The target was a tail assembly chaperone from Caudoviricetes.

Target sequence: MTIPQPERETMTSTLIENINTEKQLALETLIEAKRLIVEKGWTKMSLIAPNGCMCALGGIVSATTGITTYEDLIREFGSSYGIFVRDNEYTDEAAIAAVDALRSVVATEHLDGDGDFRDIYRFNDTQPSEEPVLALFDRAIANLTKDA

Starting minibinder: GRKKKYEERKKKRENYHPLLVTINPKLLELAADGGLSIKERLDKILEFIREQGEDDLADKLKEKWDEAGIDPDKISLSDFTFFVYDNVDNILQE

Backbone model:
Amino acid sequence: MTIPQPERETMTSTLIENINTEKQLALETLIEAKRLIVEKGWTKMSLIAPNGCMCALGGIVSATTGITTYEDLIREFGSSYGIFVRDNEYTDEAAIAAVDALRSVVATEHLDGDGDFRDIYRFNDTQPSEEPVLALFDRAIANLTKDA
Amino acid sequence: GRKKKYEERKKKRENYHPLLVTINPKLLELAADGGLSIKERLDKILEFIREQGEDDLADKLKEKWDEAGIDPDKISLSDFTFFVYDNVDNILQE
């Protein structure tokens, strides 16, 4: 018995739409995170520093939560990295997609076999300036759009 | 399906231990000092915690560090800083 073509196309179309939705979430998040880093300034060793500067991962967290200050980050999550390690482990689809998109273009010496958000701060915190970090965002954004 | 998680975070946010707020700036201060080894950074953060009157927390953090078997010559500063954040928070919460 042959399944009608519409049913197969519907299932395939749904999968493609989910993939495109994940790519769109990553794209929107990366663009906003980069804008925030450029606006606020870049930092190492903290998602958002007391002076308002953000690291790569901090830009993503700010883009997906709306939190833009050190004090609000600590108040909401207890510590600079608390959003990732507390009972409320951050599972926002956009943040996950953005982290994965950055990981797909980061140099392999920064990737861990169990890699997650840690790969991003490991890359960020070893850079001499914001320029390589912003370039990573640009490469991820370009990578997400080349198949569109 | 985040309503329950949001309500739980709201309650935890209202009850965070004050030391979490002071440890973060101290760790950032230490991170800016490029002349310190990881071992020196550990000693300084433990000293800071004891200066805040939290000897039990300092003892428990040292125990966690020792149990982890971390080579202080191999761990990155970022992973060290994350280790401290994670373990202090967990000790204070439970």
């Amino acid at each position: 018995m042959t399944i009608p073509q519409p049913e197969r196309e519907t299932m395939t179309s749904t999968l493609i739409e989910n993939i495109n939705t994940e790519k769109q979430l990553a794209l929107e998040t990366l663009i906003e995170a980069k804008r925030l880093i450029v606006e606020k300034g870049w930092t190492k060793m903290s998602l958002i520093a007391p002076n308002g500067c953000m690291c790569a991962l901090g830009g993503i967290v700010s883009a997906t939560t709306g939190i833009t200050t050190y004090e609000d980050l600590i108040r909401e999550f207890g510590s600079s990295y608390g959003i990732f390690v507390r009972d409320n482990e951050y599972t926002d689809e956009a943040a996950i997609a953005a982290v994965d998109a950055l990981r797909s273009v980061v140099a392999t010496e920064h990737l861990d076999g169990d890699g997650d958000f840690r790969d991003i701060y490991r890359f960020n915190d070893t850079q001499p300036s914001e320029e390589p970090v912003l370039a990573l965002f640009d490469r991820a954004i370009a990578n997400l759009t080349k198949d569109a | 399906g985040r309503k329950k998680k949001y309500e739980e975070r709201k309650k935890k946010r209202e009850n965070y231990h004050p030391l979490l707020v002071t440890i973060n700036p101290k760790l950032l201060e230490l991170a800016a000092d490029g002349g310190l080894s990881i071992k020196e950074r550990l000693d300084k953060i433990l000293e800071f915690i004891r200066e805040q009157g939290e000897d039990d927390l300092a003892d428990k953090l040292k125990e966690k560090w020792d149990e982890a078997g971390i080579d202080p010559d191999k761990i990155s500063l970022s992973d060290f800083t994350f280790f401290v954040y994670d373990n202090v928070d967990n000790i204070l919460q439970e």

All structures and binding outcomes here were predicted by computation, and none was measured.

## Mutant 1: Y6D, Y85I

Y6D with Y85I was predicted to be advantageous, and this mutant became the parent. Binder position 6, in helix 1, had no stable contact with either side chain. In helix 4, Y85 had rested against target S79, S80 and Y81, whereas the smaller isoleucine reached only Y81. The contacts did not explain the gain.

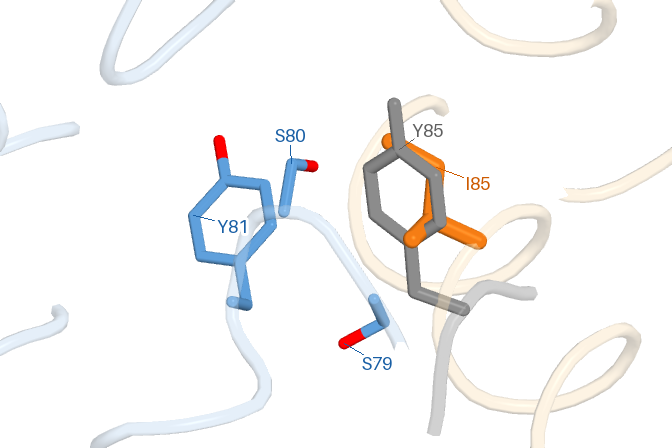
Y85I beside target S79, S80 and Y81, with the old side chain gray, the new one orange and target residues blue. The close-ups each come from a single predicted structure, whose polar contacts are dashed; the text counts only contacts that most of the models share.

## Mutant 2: E14M, S78E

The prediction for E14M with S78E was severely damaging. Binder E14 had made no lasting contact, but S78 in helix 4 had sat against target Y121 and hydrogen-bonded to D125. The mutant could not be placed reliably on the target. A longer, negative side chain beside target D125 was the likelier cause, though the edits were not separated.

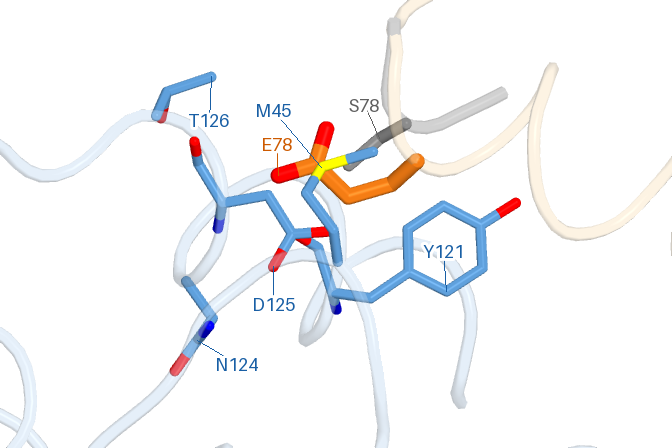
S78E laid onto the parent's pose, near target M45, Y121 and D125.

## Mutant 3: P25G, F82E

Combining P25G and F82E was predicted to be highly damaging. Binder P25 had touched target P50 and Y70, while F82 had nestled among target Y81, V85, F117 and Y121. No dependable complex emerged. Both edits removed nonpolar surface, and glycine may also have loosened helix 1, so either could have contributed.

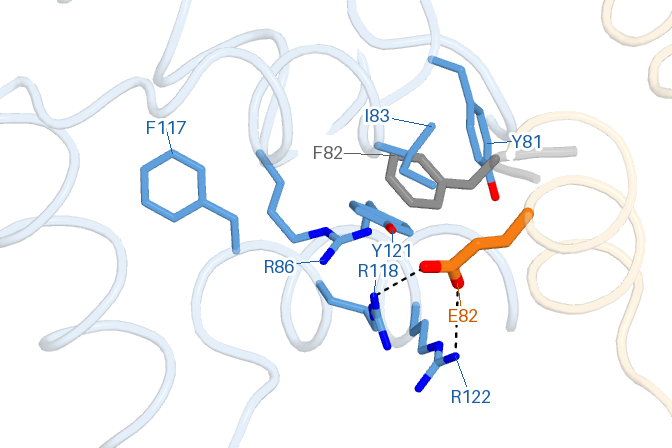
F82E among target Y81, F117, R118 and Y121.

## Mutant 4: R13Q, D89Q

R13Q and D89Q were predicted to be tolerated, with no clear change, and the parent stayed. Binder position 13 lost its contact with target R75. Binder Q89 kept a hydrogen bond to target S79, added one to the F77 backbone and touched V85 in place of R86. Gains and losses apparently balanced.

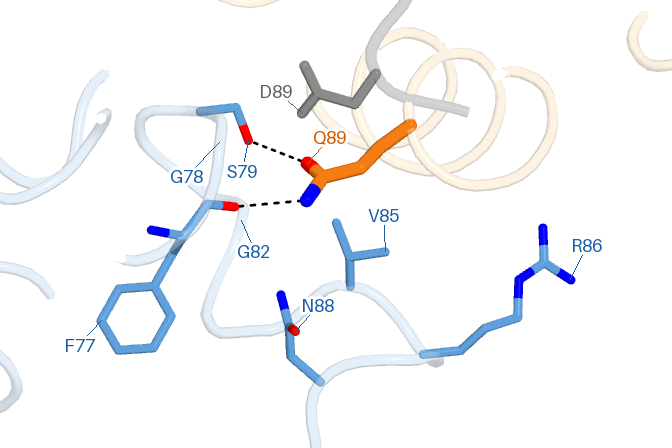
D89Q with target F77, S79, V85 and R86.

## Mutant 5: H17V, D89N

H17V plus D89N came out as advantageous in the prediction, and both were carried forward. Binder H17 had had no regular partner, but valine met target I74 and R75, giving helix 1 a new nonpolar contact. Binder N89 left target R86 and hydrogen-bonded to the S79 backbone. The binder also shifted, and its R9 formed a salt bridge with target E89, while its D6 came near that same negative charge. Neither edit could be credited alone.

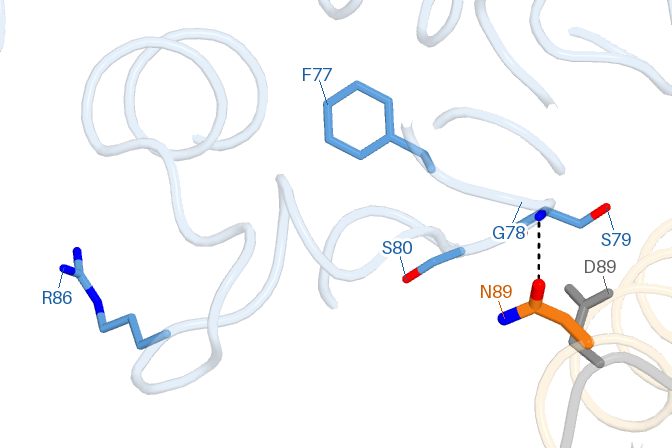
D89N near target G78, S79, S80 and R86.

## Mutant 6: L20Y, P25I

The pair L20Y and P25I was predicted to be damaging and was dropped. Binder L20 had contacted target I74 and G78, with a hydrogen bond from its backbone to Y70; tyrosine retained only I74. Binder I25 lost the proline's contacts with target P50 and Y70. Both side chains grew yet touched less, suggesting a poorer fit of shape along helix 1.

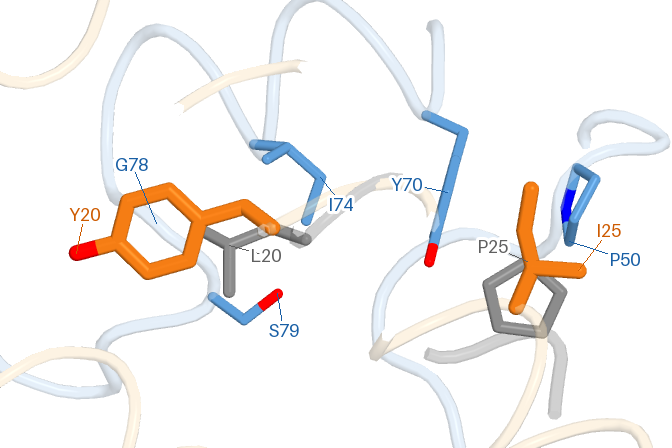
L20Y and P25I with target P50, Y70, I74 and G78.

## Mutant 7: L28V, D79S

L28V with D79S was computed to be strongly damaging. Binder L28 had lain against target M45, S46 and P50, and binder D79 had made a hydrogen bond to target Y121 and a salt bridge to R122. The mutant's placement was uncertain. Both shorter side chains may have fallen short of their partners, and serine had no charge to offer the arginine.

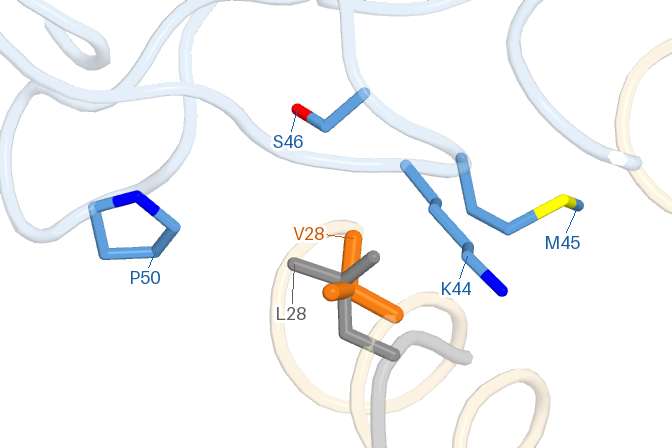
L28V beside target K44, M45, S46 and P50.

## Mutant 8: T22P, F82E

A severely damaging effect was predicted for T22P with F82E. Binder T22 had no persistent target contact, but proline lacks a backbone NH and could have distorted helix 1. Glutamate removed the ring that had lain among target Y81, F117, R118 and Y121. With no trustworthy complex, the two effects could not be told apart.

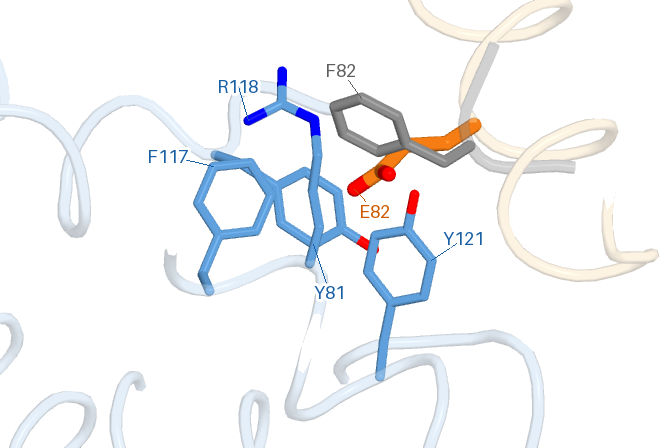
F82E laid onto the parent's pose, among target Y81, F117, R118 and Y121.

## Mutant 9: V17Q, L20Q

Together, V17Q and L20Q were predicted to be very damaging. Binder V17 and L20, about a helical turn apart, had both leaned on target I74, also reaching R75 and G78 respectively. The mutant found no convincing position. Two polar amides were probably a poor cover for the hydrophobic isoleucine.

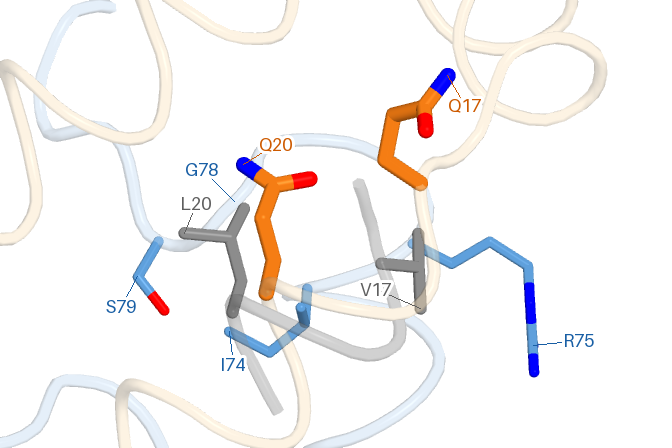
V17Q and L20Q near target I74, R75, G78 and S79.

## Mutant 10: D6F, F82E

D6F with F82E was predicted to be tolerated, about level with the parent, which was retained. Binder F6 removed a like-charge pairing with target E89 and settled against F77, E89 and Y90. Binder E82 lost target F117 but kept Y81 and Y121 and formed a salt bridge with R118. Glutamate could therefore be accommodated here. Given mutants 3 and 8, the new ring in helix 1 may have offset a cost in helix 4.

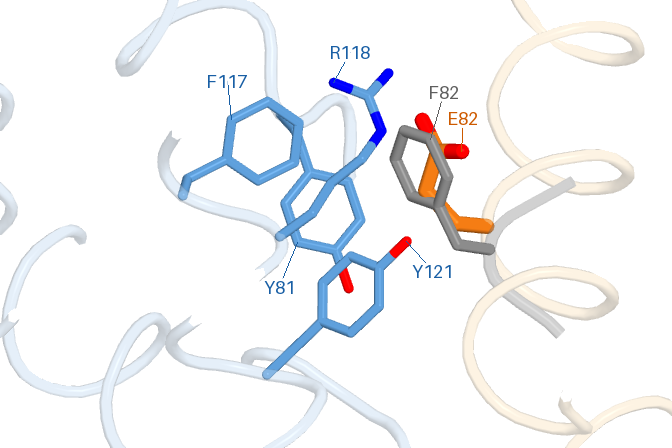
F82E with target Y81, F117, R118 and Y121.

## Mutant 11: D79T, F82K

In the prediction, D79T plus F82K was heavily damaging. Binder T79 kept neither of the aspartate's links to target Y121 and R122. The binder moved, and its K82 left the aromatic cluster for target I83 and F84, pairing with D87. The salt bridge from binder R9 to target E89 also disappeared. Lysine may have been unwelcome near target R118 and R122, especially without the neighbouring acid.

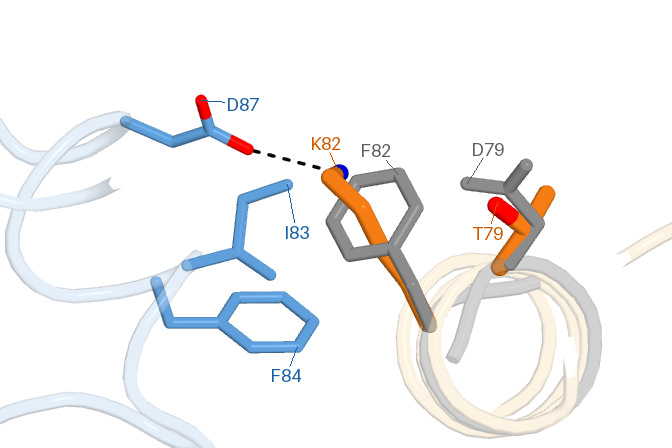
F82K and D79T with target I83, F84 and D87, the old binder laid onto the new pose.

## Mutant 12: R9K, F82Q

R9K and F82Q were predicted to be severely damaging. Binder R9 had paired with target E89, and binder F82 had occupied the target's aromatic cluster, but the mutant gave no reliable arrangement. Because lysine preserved the positive charge, loss of the ring seemed the likelier cause, though a cost from R9K could not be excluded.

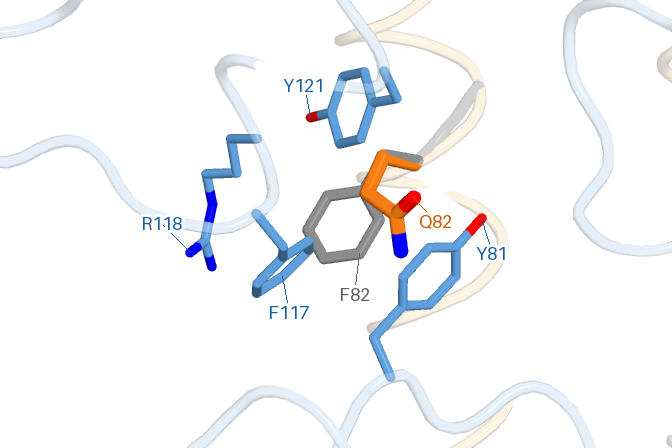
F82Q laid onto the parent's pose, beside target Y81, F117, R118 and Y121.

## Mutant 13: K10I, S78F

For K10I with S78F, the computed effect was strongly damaging. The edits removed binder K10's salt bridge to target E76 and binder S78's hydrogen bond to target D125, and no well-defined complex remained. As in mutant 2, a large residue had replaced the serine, hinting that the site favored a small hydroxyl-bearing side chain. Both mutants, however, carried a second edit.

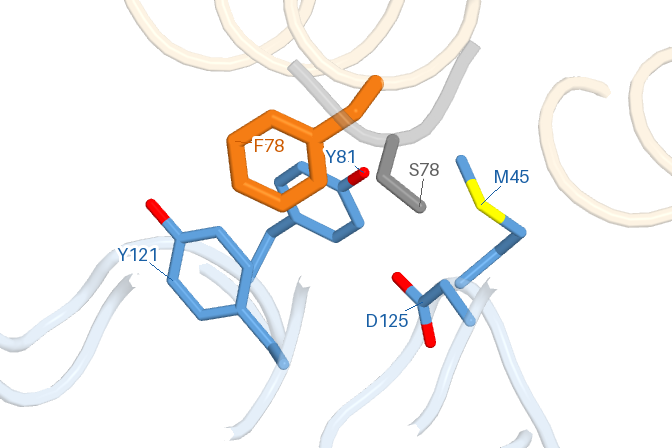
S78F near target M45, Y81, Y121 and D125.

## Mutant 14: D6L, V17A

D6L combined with V17A was predicted to be damaging. Binder L6 relieved the like-charge pairing and contacted target E89 and Y90. Binder A17, however, only grazed target I74, where valine had engaged both I74 and R75. The loss at position 17 plausibly outweighed any gain at position 6.

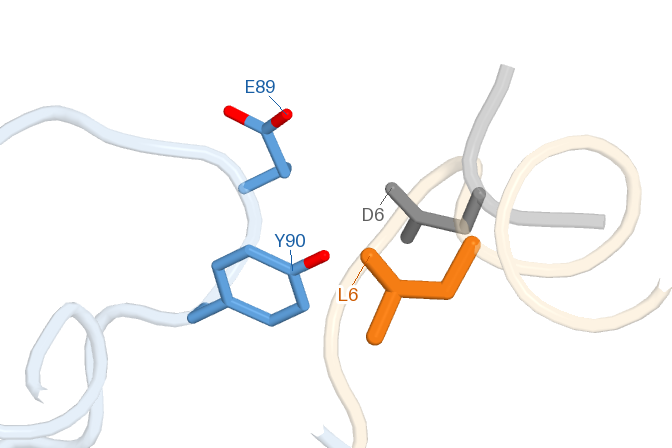
D6L beside target E89 and Y90.

## Mutant 15: N24V, N89L

The mutant carrying N24V and N89L was modelled as highly damaging. Binder V24 still touched target Y70 but lost the hydrogen bond to S79. Binder L89 gave up the bond to that serine's backbone and met target I74 instead. Both helices thus lost a polar link to the same target loop, which nonpolar contact apparently could not replace.

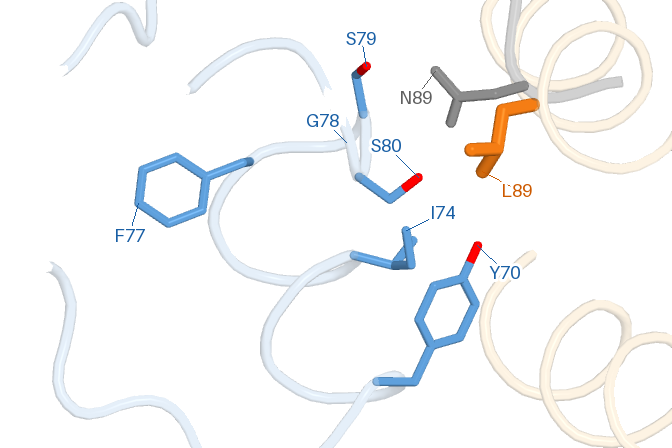
N89L with target Y70, I74, G78 and S79.

## Mutant 16: D6Y, D79K

D6Y with D79K was predicted to be severely damaging. Binder D6 had sat near the like charge of target E89, while binder D79 had bonded to target Y121 and R122. The mutant could not be positioned with confidence. Reversing the charge at position 79 probably turned attraction to the arginine into repulsion.

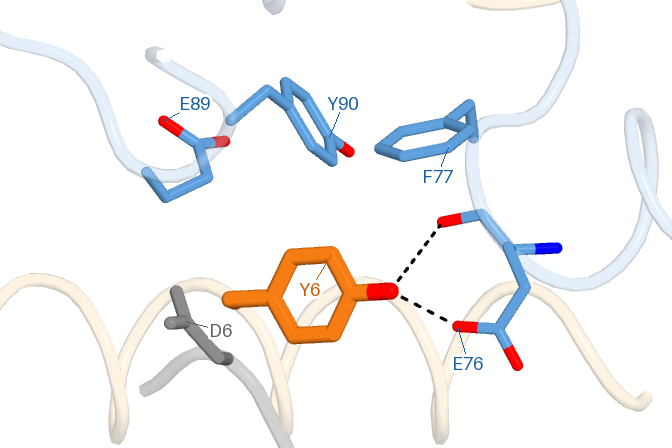
D6Y near target E76, F77, E89 and Y90.

## Mutant 17: D6Y, I85M

D6Y with I85M was predicted to be advantageous and gave the new parent. Binder Y6 spread across target E76, F77, E89 and Y90 and hydrogen-bonded to E76, while binder R2 gained a salt bridge to target D87. Binder I85 had rested on target S79; methionine only brushed S79 and M45. The contacts pointed to tyrosine, whose ring and hydroxyl suited a patch of aromatics and acids, although its effect was not isolated. The result also implicated D79K in mutant 16.

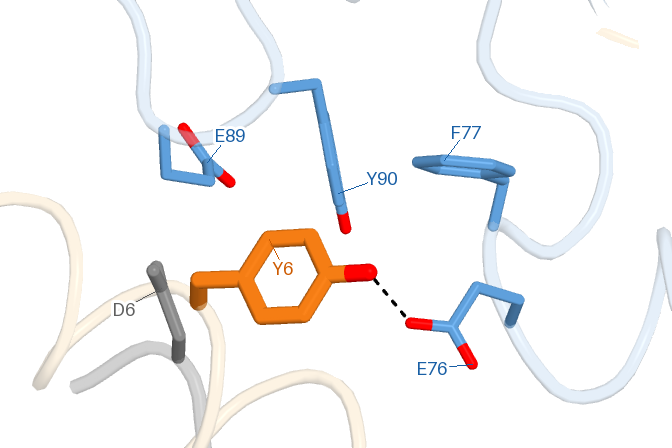
D6Y among target E76, F77, E89 and Y90.

## Mutant 18: P25W, N89D

An advantageous effect was predicted for P25W with N89D, and both were kept. Binder W25 preserved the contacts with target P50 and Y70 and extended to A49. Binder D89 retained the hydrogen bond to the target S79 backbone, with less surrounding contact. Binder V21 and N24 picked up target E71 and S46 respectively, while binder L20 lost target Y70 and G78. The broad indole may have covered this surface better, but the two edits shared the result.

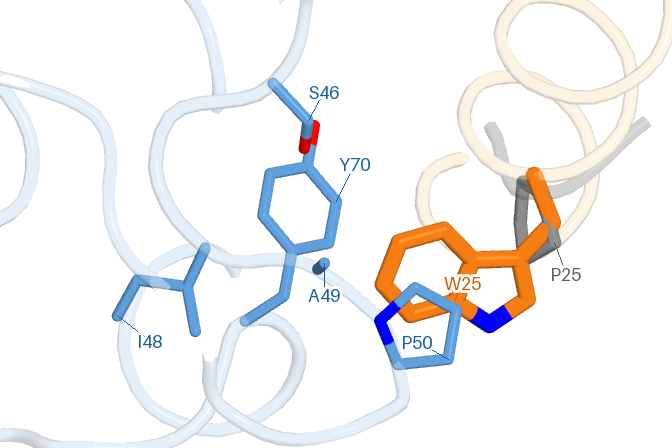
P25W beside target S46, A49, P50 and Y70.

## The resulting design

Mutant 18 was the best overall, ranking far above the start with a confidently predicted interface. Positions 6 and 89 had returned to their starting residues, leaving H17V, P25W and Y85M as the net edits.

Final sequence: GRKKKYEERKKKRENYVPLLVTINWKLLELAADGGLSIKERLDKILEFIREQGEDDLADKLKEKWDEAGIDPDKISLSDFTFFVMDNVDNILQE

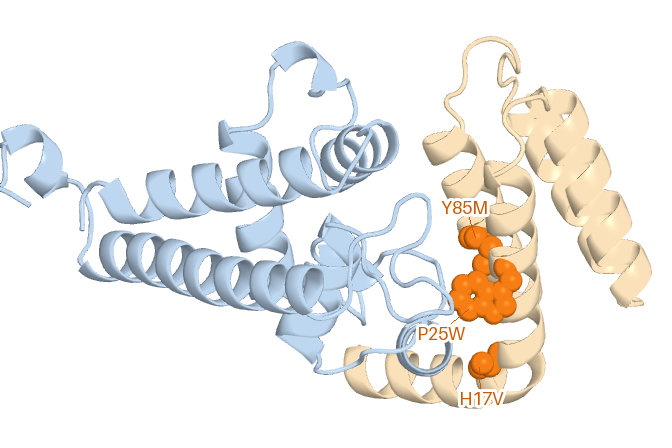
The whole final complex, with the target pale blue, the binder pale orange and side chains that differ from the start as orange spheres.

## What the predictions favored

Two binder helices carried the modelled interface. Early in helix 1, the predictions favored an aromatic residue at position 6, against target F77 and Y90, at least once the binder had shifted. Around it, binder R2, K5, R9 and K10 paired with the target acids E76, D87 and E89. Farther along, nonpolar V17 and L20 suited the surface around target I74 and R75, while binder W25 and L28 covered target M45, S46, A49, P50 and Y70. Mutants that shortened position 17 or 28, put glutamines at 17 and 20, or placed glycine or isoleucine at 25 fared worse.

In helix 4, the predictions favored a small hydrogen-bond donor at 78 for target D125, an acid at 79 for target R122, and phenylalanine at 82 for target Y81, F117 and Y121. Glutamate at 82 was tolerated only alongside D6F. Binder positions 24 and 89 did best with polar side chains able to hydrogen-bond to the target's loops.

The predictions argued against bulk at 78, loss or reversal of the charge at 79, lysine or glutamine at 82, nonpolar residues at 24 and 89 together, and proline at 22. Because every mutant carried two edits, these single-position preferences remained inferences.